# Editing a minibinder against a Synechocystis methyl-accepting chemotaxis protein

The binder covers a long helical surface of this methyl-accepting chemotaxis protein, where leucines, isoleucines, alanines and phenylalanines lie among scattered polar residues. All structures and binding outcomes here come from computation, not experiment.

Target sequence: MATTGEQLEKLDSSTQEIAKAINLIRQFAAQTHLLALKASIEAARAGEEGRGFSVIADEVRSLAAQSAEATAAMEALIVTIQSQARELTGSIKESNQQLNGHHQQLETNQQYWHQLAETLLSNP

Starting 73-residue binder: SNSIPSSLKGQVAAVLIQLVLRIFALMALEKGDLEEAKEWLKKAKKESKKAMENPDKAIKFAEKVQKKLKESQ

A model of the two together, with the target as the first chain:
């Protein structure tokens, strides 16, 4: 339990690093998509001489679109991880409250048995 | 639970490197160099695997490329 707080801090740091990298993917995917579209149009205008360029440009455009979709999936995964971390933090807090309650109950029981023993020993 | 963030970071890095190399391919096409463009696309698969194995290095490389692209605007 004591090391769980350190693991949650590592998870938070890692998810922040991943979120920054996902933002880079979003920026590169948008740029790649626009450049690939431009290249496809220019290759189509070149006719037969542009066929090789058109194939490459279309392939790059398709892969950029797939990467944008993957970004959405990665963002959803990050949200899920963050939600699970919040739930774990809450469960740890509840567990600590229960342990404190059990500790107080044990102390109360020990005091009760001590007091009972004193009462029994002091009777005439 | 440690393997999930590490695995995701590798996948993110792999996608990032594929996009960077695609931009390099498009830059080659702008120069009219079809063979260079094909070489960048061929490298994308190999470099994506390397990025998965060393994601921090791949992400830093992509950041440097983005800065240089902004400087050329």
């Amino acid at each position: 339990m004591a090391t769980t707080g350190e693991q949650l801090e590592k998870l938070d740091s890692s998810t922040q690093e991943i979120a920054k990298a996902i933002n880079l993917i979003r920026q590169f995917a948008a740029q790649t998509h626009l450049l690939a579209l431009k290249a496809s149009i220019e290759a189509a205008r070149a006719g037969e001489e542009g066929r090789g360029f058109s194939v490459i440009a279309d392939e790059v455009r398709s892969l950029a679109a797939q990467s944008a979709e993957a970004t959405a999936a990665m963002e959803a995964l990050i949200v899920t991880i963050q939600s699970q971390a919040r739930e774990l933090t809450g469960s740890i807090k509840e567990s600590n409250q229960q342990l404190n309650g059990h500790h107080q109950q044990l102390e109360t029981n020990q005091q009760y048995w001590h007091q009972l023993a004193e009462t029994l020993l002091s009777n005439p | 639970s440690n393997s999930i963030p590490s695995s995701l970071k590798g996948q993110v890095a792999a996608v990032l490197i594929q996009l960077v190399l695609r931009i390099f391919a498009l830059m080659a096409l702008e120069k009219g160099d079809l063979e260079e463009a094909k070489e960048w696309l061929k490298k994308a698969k190999k470099e994506s695997k390397k990025a998965m194995e060393n994601p921090d290095k791949a992400i830093k490389f992509a950041e440097k490329v983005q800065k240089k692209l902004k400087e050329s605007q």

Binder helix 1 supplies most of the interface. Helix 2 meets target F53 and I56, while helix 3 lies against target A21, L24 and F28. Each step makes replacements in the best binder so far, called the reference.

## Step 1: Q66L

Q: Binder Q66, in helix 3, rests on target L24 and F28 and hydrogen-bonds to Q27. Does leucine improve or worsen predicted binding?

A: It worsens it, and no reliable pose emerges. Leucine cannot form that hydrogen bond, which may explain the loss.

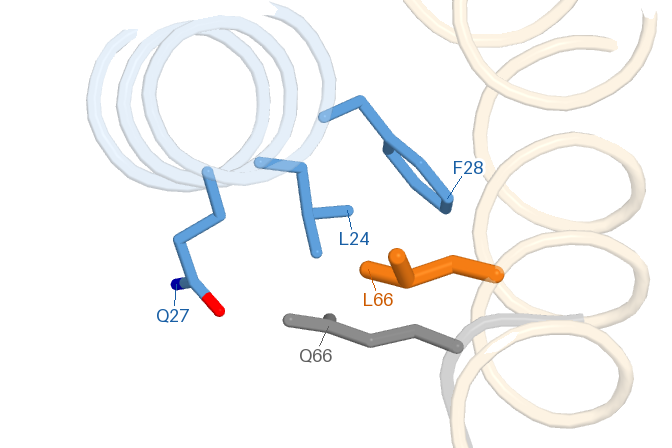
Q66L laid onto the reference pose, with the old side chain gray, the new one orange and target L24, Q27 and F28 blue. In every panel, a dashed line is a polar contact in that particular model; only those that persist from model to model count as bonds in the text.

## Step 2: K9I + V12I

Q: In helix 1, K9 forms a salt bridge with target E17 and touches I18, while V12 meets target A21, I25 and M74. Could two isoleucines cost the binder some grip?

A: Yes, the predicted grip loosens sharply, leaving the pose uncertain. Losing the charge pair or crowding position 12 could be responsible.

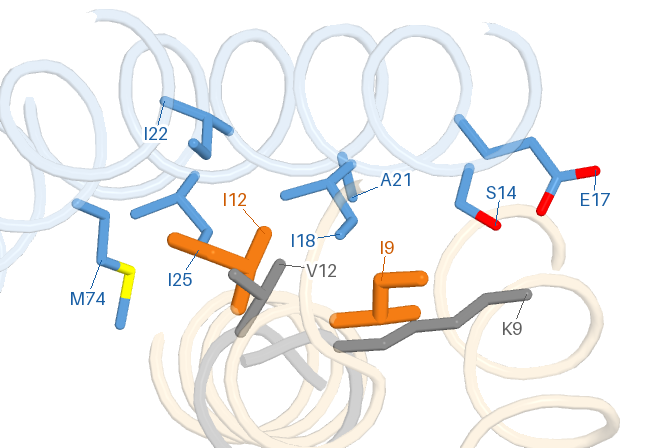
K9I + V12I laid onto the reference pose, near target E17, I18, A21 and I25.

## Step 3: L69F

Q: Binder L69, in helix 3, grazes target F28 and Q31. Does phenylalanine weaken or strengthen modelled binding?

A: It weakens it. The binder cannot be confidently placed; perhaps this edge lacks room for a ring.

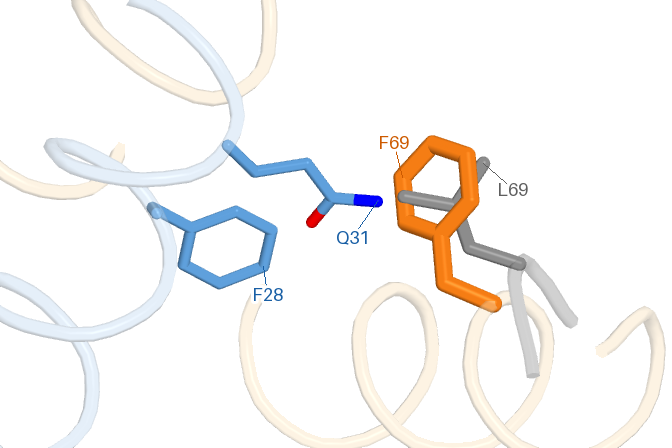
L69F beside target F28 and Q31.

## Step 4: V12E + V15F

Q: Binder V12 sits against target A21, I25 and M74, and V15 against target I25 and S67. Do glutamate and phenylalanine, respectively, improve or worsen predicted binding?

A: They worsen it greatly, with no dependable pose. Burying a charge and forcing in a ring are both plausible penalties.

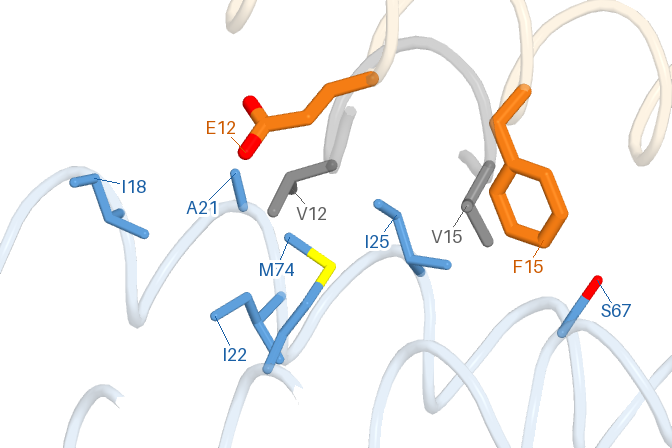
V12E + V15F near target A21, I25, S67 and M74.

## Step 5: R22N + I23M

Q: In helix 1, R22 lies on target V60 and L63, and I23 on target F28 and T32. Could asparagine and methionine loosen the grip?

A: No, the computed grip stays about the same, and the reference stands. N22 keeps only target V60, M23 trades target T32 for L35, and binder K38 leaves target I56. The arginine appears dispensable.

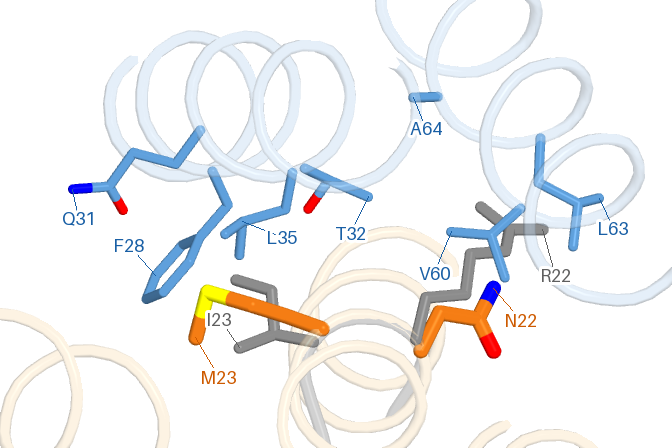
R22N + I23M near target F28, T32, L35 and V60.

## Step 6: A62F + Q66L

Q: In helix 3, A62 brushes target F28, while Q66 contacts target L24, Q27 and F28. Do phenylalanine and leucine weaken or strengthen predicted binding?

A: They weaken it severely, and the pose is unresolved. The drop exceeds that of Q66L alone, suggesting that the ring crowds the interface.

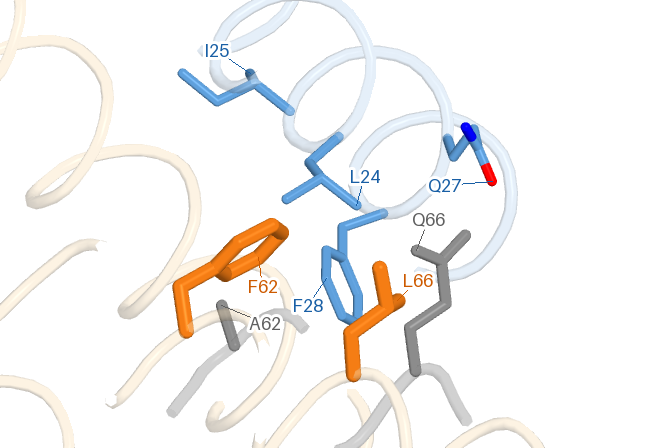
A62F + Q66L laid onto the reference pose, near target L24, Q27 and F28.

## Step 7: L16N + L26V

Q: In helix 1, L16 covers target L24, I25 and F28, and L26 reaches target T32, L35, A36 and V60. Do asparagine and valine improve or worsen modelled binding?

A: They worsen it, giving no trustworthy pose. Asparagine is polar and valine shorter, so either may erode hydrophobic packing.

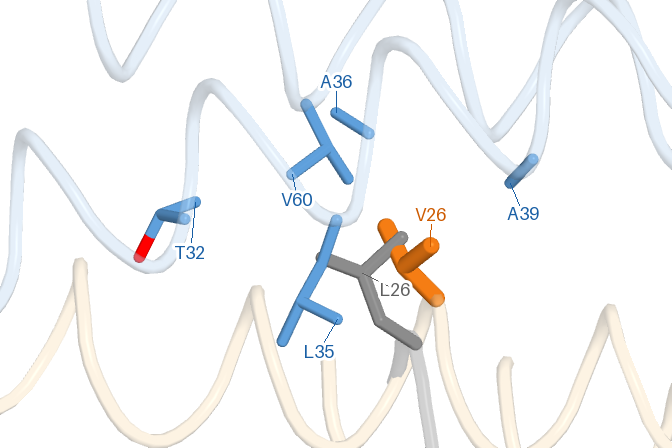
L26V laid onto the reference pose, near target T32, L35, A36 and V60.

## Step 8: L16V + R22V

Q: Binder L16 meets target L24, I25 and F28, and R22 meets target V60 and L63. Could two valines cost some grip?

A: Yes, the predicted grip loosens greatly, and placement is uncertain. Valine's shorter reach and weaker preference for helices may both matter.

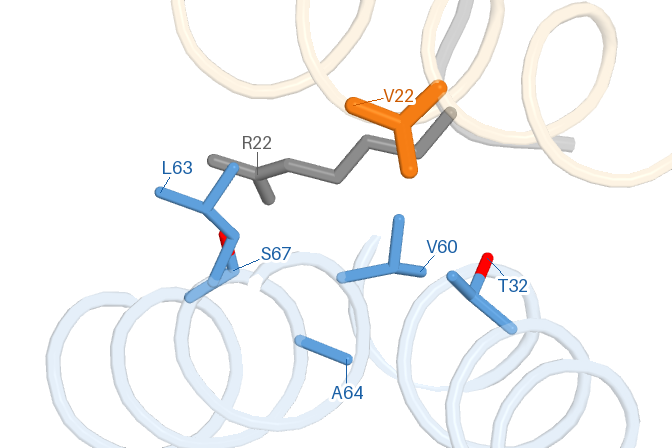
R22V near target V60, L63 and A64.

## Step 9: L16F + L19Y

Q: Binder L16 and L19 share target I25 and F28, with L19 also touching target A29 and S67. Do phenylalanine and tyrosine weaken or strengthen computed binding?

A: They weaken it, without a reliable pose. Aromatic rings may be too bulky for this central stretch.

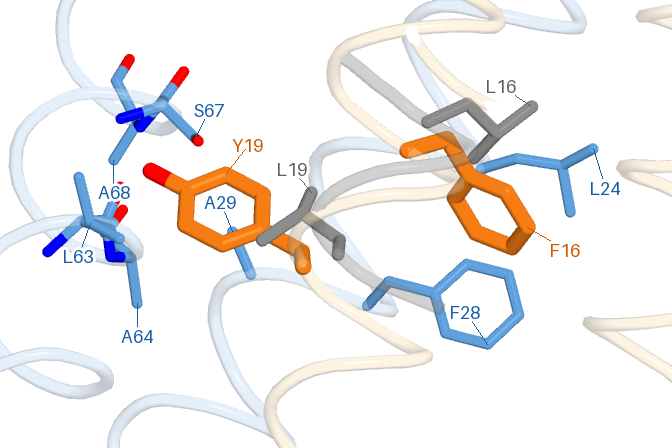
L16F + L19Y laid onto the reference pose, near target L24, F28, A29 and S67.

## Step 10: V15I + V20I

Q: In helix 1, V15 touches target I25 and S67, and V20 touches target F28. Do two isoleucines improve or worsen predicted binding?

A: They improve it, and this becomes the reference. I15 meets target I25 and M74, while I20 stays on target F28. Binder L8, L26 and E63 lose contact with target L77, T32 and L24, respectively. An extra carbon probably fills spare space, though neither replacement is tested alone.

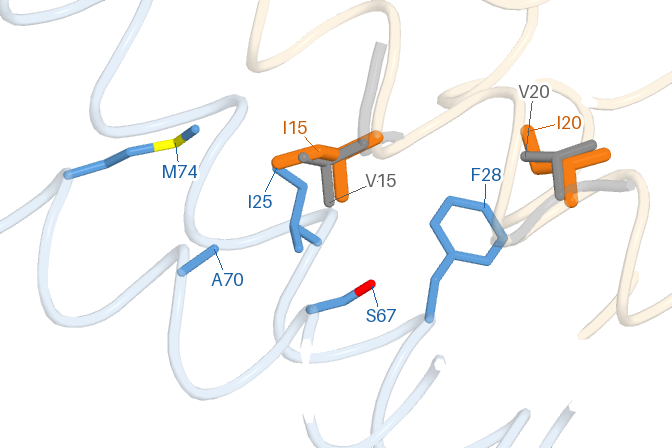
V15I + V20I near target I25, F28 and M74.

## Step 11: Q11L

Q: Binder Q11, in helix 1, only skims target M74. Could leucine cost the binder some grip?

A: No, the modelled grip tightens, and Q11L is carried forward. The leucine still only skims M74, but binder L8 regains target L77. A nonpolar neighbor may help this patch settle, although direct contacts explain little.

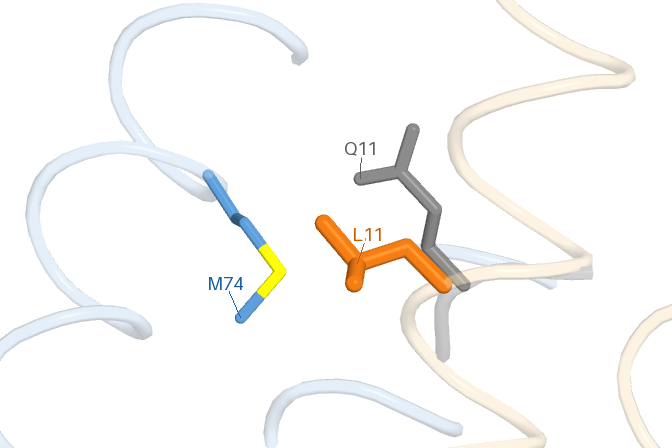
Q11L beside target M74.

## Step 12: I4F + Q66L

Q: Binder I4, early in helix 1, grazes target L77 and I81, while Q66 contacts target L24, Q27 and F28. Do phenylalanine and leucine weaken or strengthen predicted binding?

A: They weaken it greatly. F4 finds no stable partner, and L66 touches target Q27 and F28 without a hydrogen bond. Helix 3 gains contacts, including a hydrogen bond from K70 to target Q27, but binder L8, I15 and L19 lose target L77, M74 and A64, respectively. The losses along helix 1 may outweigh those gains.

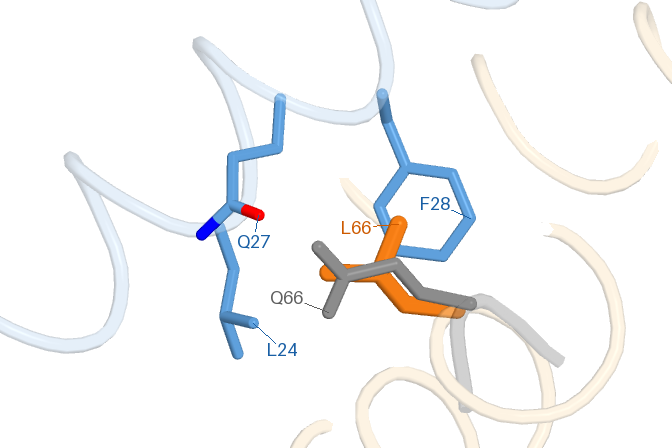
Q66L near target L24, Q27 and F28.

## Step 13: L34V + E63T

Q: Binder L34, in helix 2, rests on target F53 and I56, while E63, in helix 3, brushes target K20 and L24. Do valine and threonine improve or worsen computed binding?

A: They worsen it. V34 scarcely reaches target I56, T63 grazes target L24, and binder L19 loses target A64. Reduced coverage of target F53 is a plausible cause.

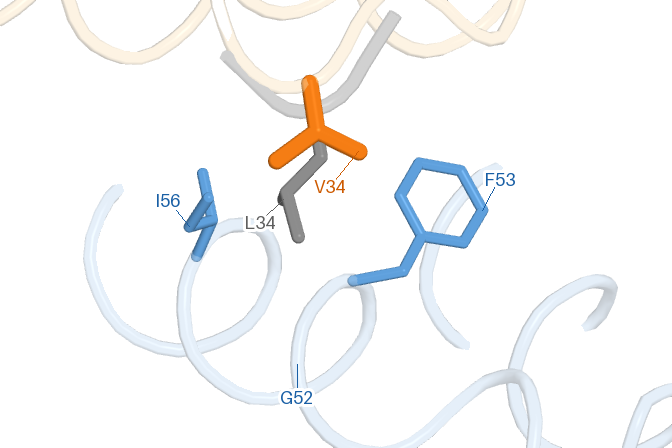
L34V near target G52, F53 and I56.

## Step 14: R22G + E47D

Q: Binder R22 lies on target V60 and L63, while E47, in helix 2, has no lasting target contact. Could glycine and aspartate loosen the grip?

A: No, the predicted grip tightens, and both enter the reference. G22 just brushes target V60, D47 stays unengaged, and binder L29 gains target A57. Removing the long arginine may let the helices settle together, but its effect is not separated from that of E47D.

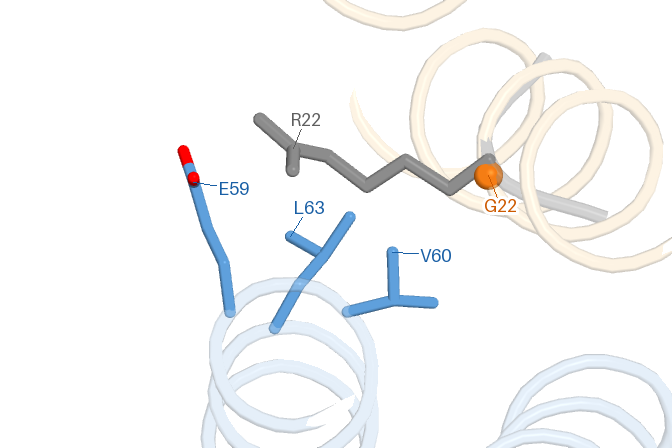
R22G near target E59, V60 and L63.

## Step 15: A62Y

Q: Binder A62 lightly touches target L24 and F28. Does tyrosine weaken or strengthen modelled binding?

A: It weakens it sharply, leaving no dependable pose. As with phenylalanine here, a ring probably cannot fit where a methyl group sits.

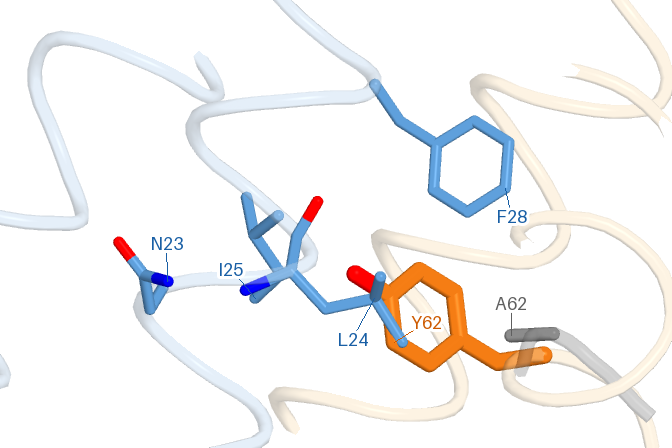
A62Y laid onto the reference pose, near target L24 and F28.

## Step 16: P5H + Q66Y

Q: Binder P5, in helix 1, sits on target L11, while Q66 contacts target L24, Q27 and F28. Do histidine and tyrosine improve or worsen predicted binding?

A: They worsen it greatly. Y66 preserves those contacts, including the hydrogen bond, but H5 shifts to target S14 and I18. Binder L8 and I15 lose target L77 and M74, respectively, suggesting a disturbed start to helix 1.

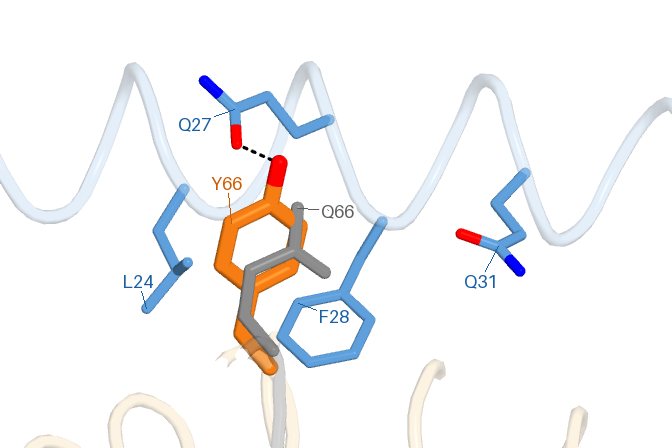
Q66Y near target L24, Q27, F28 and Q31.

## Step 17: Q18M + G32A

Q: Binder Q18, in helix 1, leans on target L63, while loop residue G32 skims target F53. Could methionine and alanine cost some grip?

A: Yes, the computed grip loosens severely. M18 keeps target L63 and A32 presses against target F53, yet binder I15 and L19 lose target M74 and A64, respectively. The cause is unclear; the loop may need glycine's flexibility.

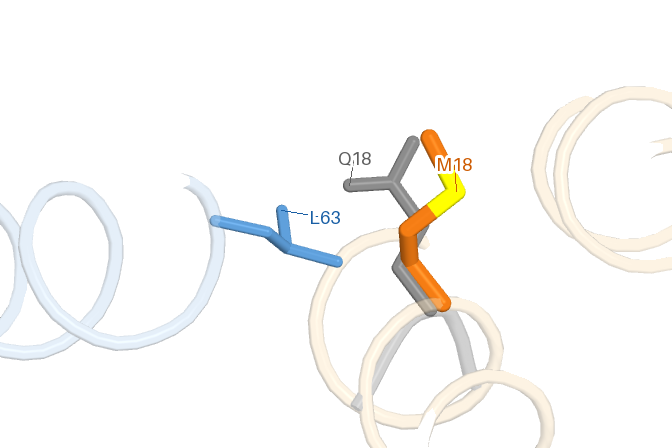
Q18M beside target L63.

## Step 18: L19F + L29F

Q: Binder L19 nestles among target I25, F28, A29, T32, A64 and S67, while L29, late in helix 1, meets target F53, I56 and A57. Do two phenylalanines weaken or strengthen predicted binding?

A: They weaken it greatly, and the pose is uncertain. Overfilling the space around position 19 would also fit step 9, though neither step isolates it.

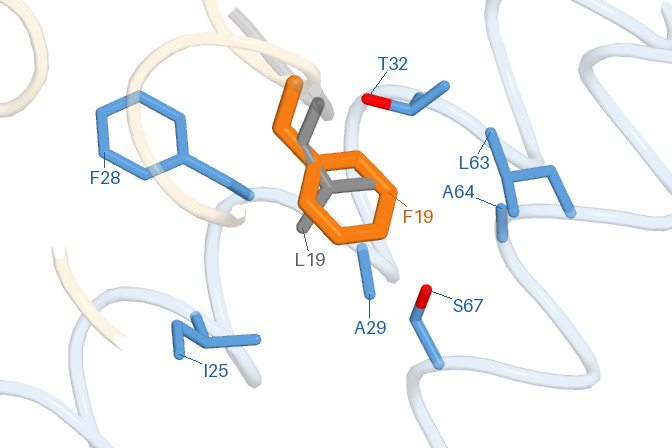
L19F among target I25, F28, A29, T32, A64 and S67.

## Step 19: L29I

Q: Binder L29 contacts target F53, I56 and A57. Does isoleucine improve or worsen modelled binding?

A: Neither; it looks neutral, so the reference keeps leucine. I29 has the same partners, suggesting that this site accepts either branching pattern.

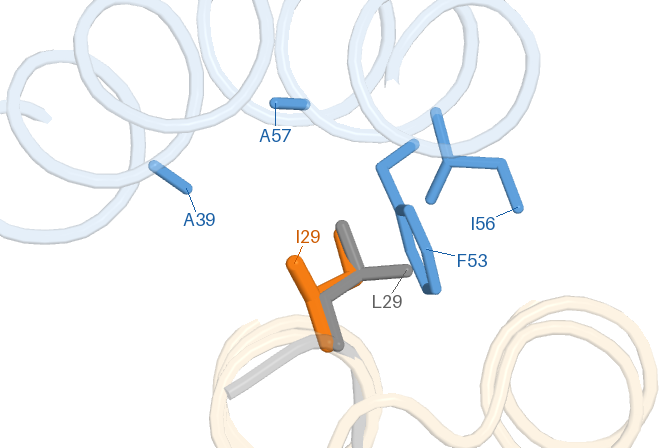
L29I near target F53, I56 and A57.

## Q11L + V15I + V20I + R22G + E47D

The best design overall comes from step 14. It is predicted to bind far better than the start, with a confidently modelled interface.

Final sequence: SNSIPSSLKGLVAAILIQLILGIFALMALEKGDLEEAKEWLKKAKKDSKKAMENPDKAIKFAEKVQKKLKESQ

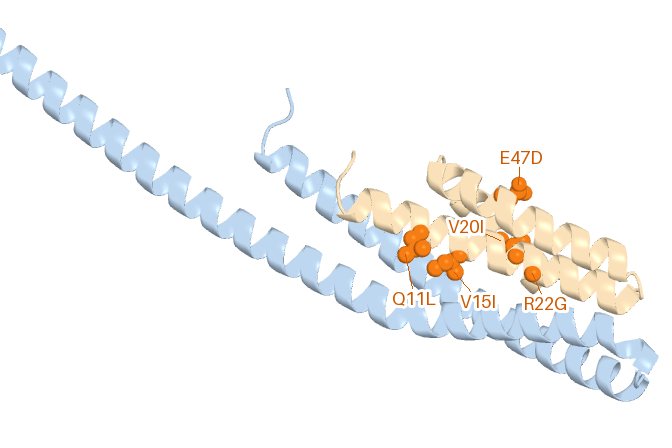
The final complex, with the target pale blue, the binder pale orange and side chains that differ from the start as orange spheres.

## What this target wants from a binder

The predictions favor a long aliphatic face on helix 1. Binder L8, V12 and I15 cover the region around target I18, I25 and M74, while binder L16, L19, I20 and I23 surround target F28. Binder L26, L29 and L34 extend the interface toward target V60 and F53.

Modest adjustments fare best: leucine at binder position 11, isoleucines together at 15 and 20, and glycine at 22, tested only alongside E47D. The favored model also has salt bridges from binder K9 and E30 to target E17 and K38, respectively, and a hydrogen bond from binder Q66 to target Q27.

The predictions argue against rings at binder positions 62 and 69 and leucine at 66. Less certainly, because the replacements come in pairs, they discourage a charge at 12, rings along the contact face of helix 1, shorter side chains at 16, 26 or 34, and Q18M + G32A.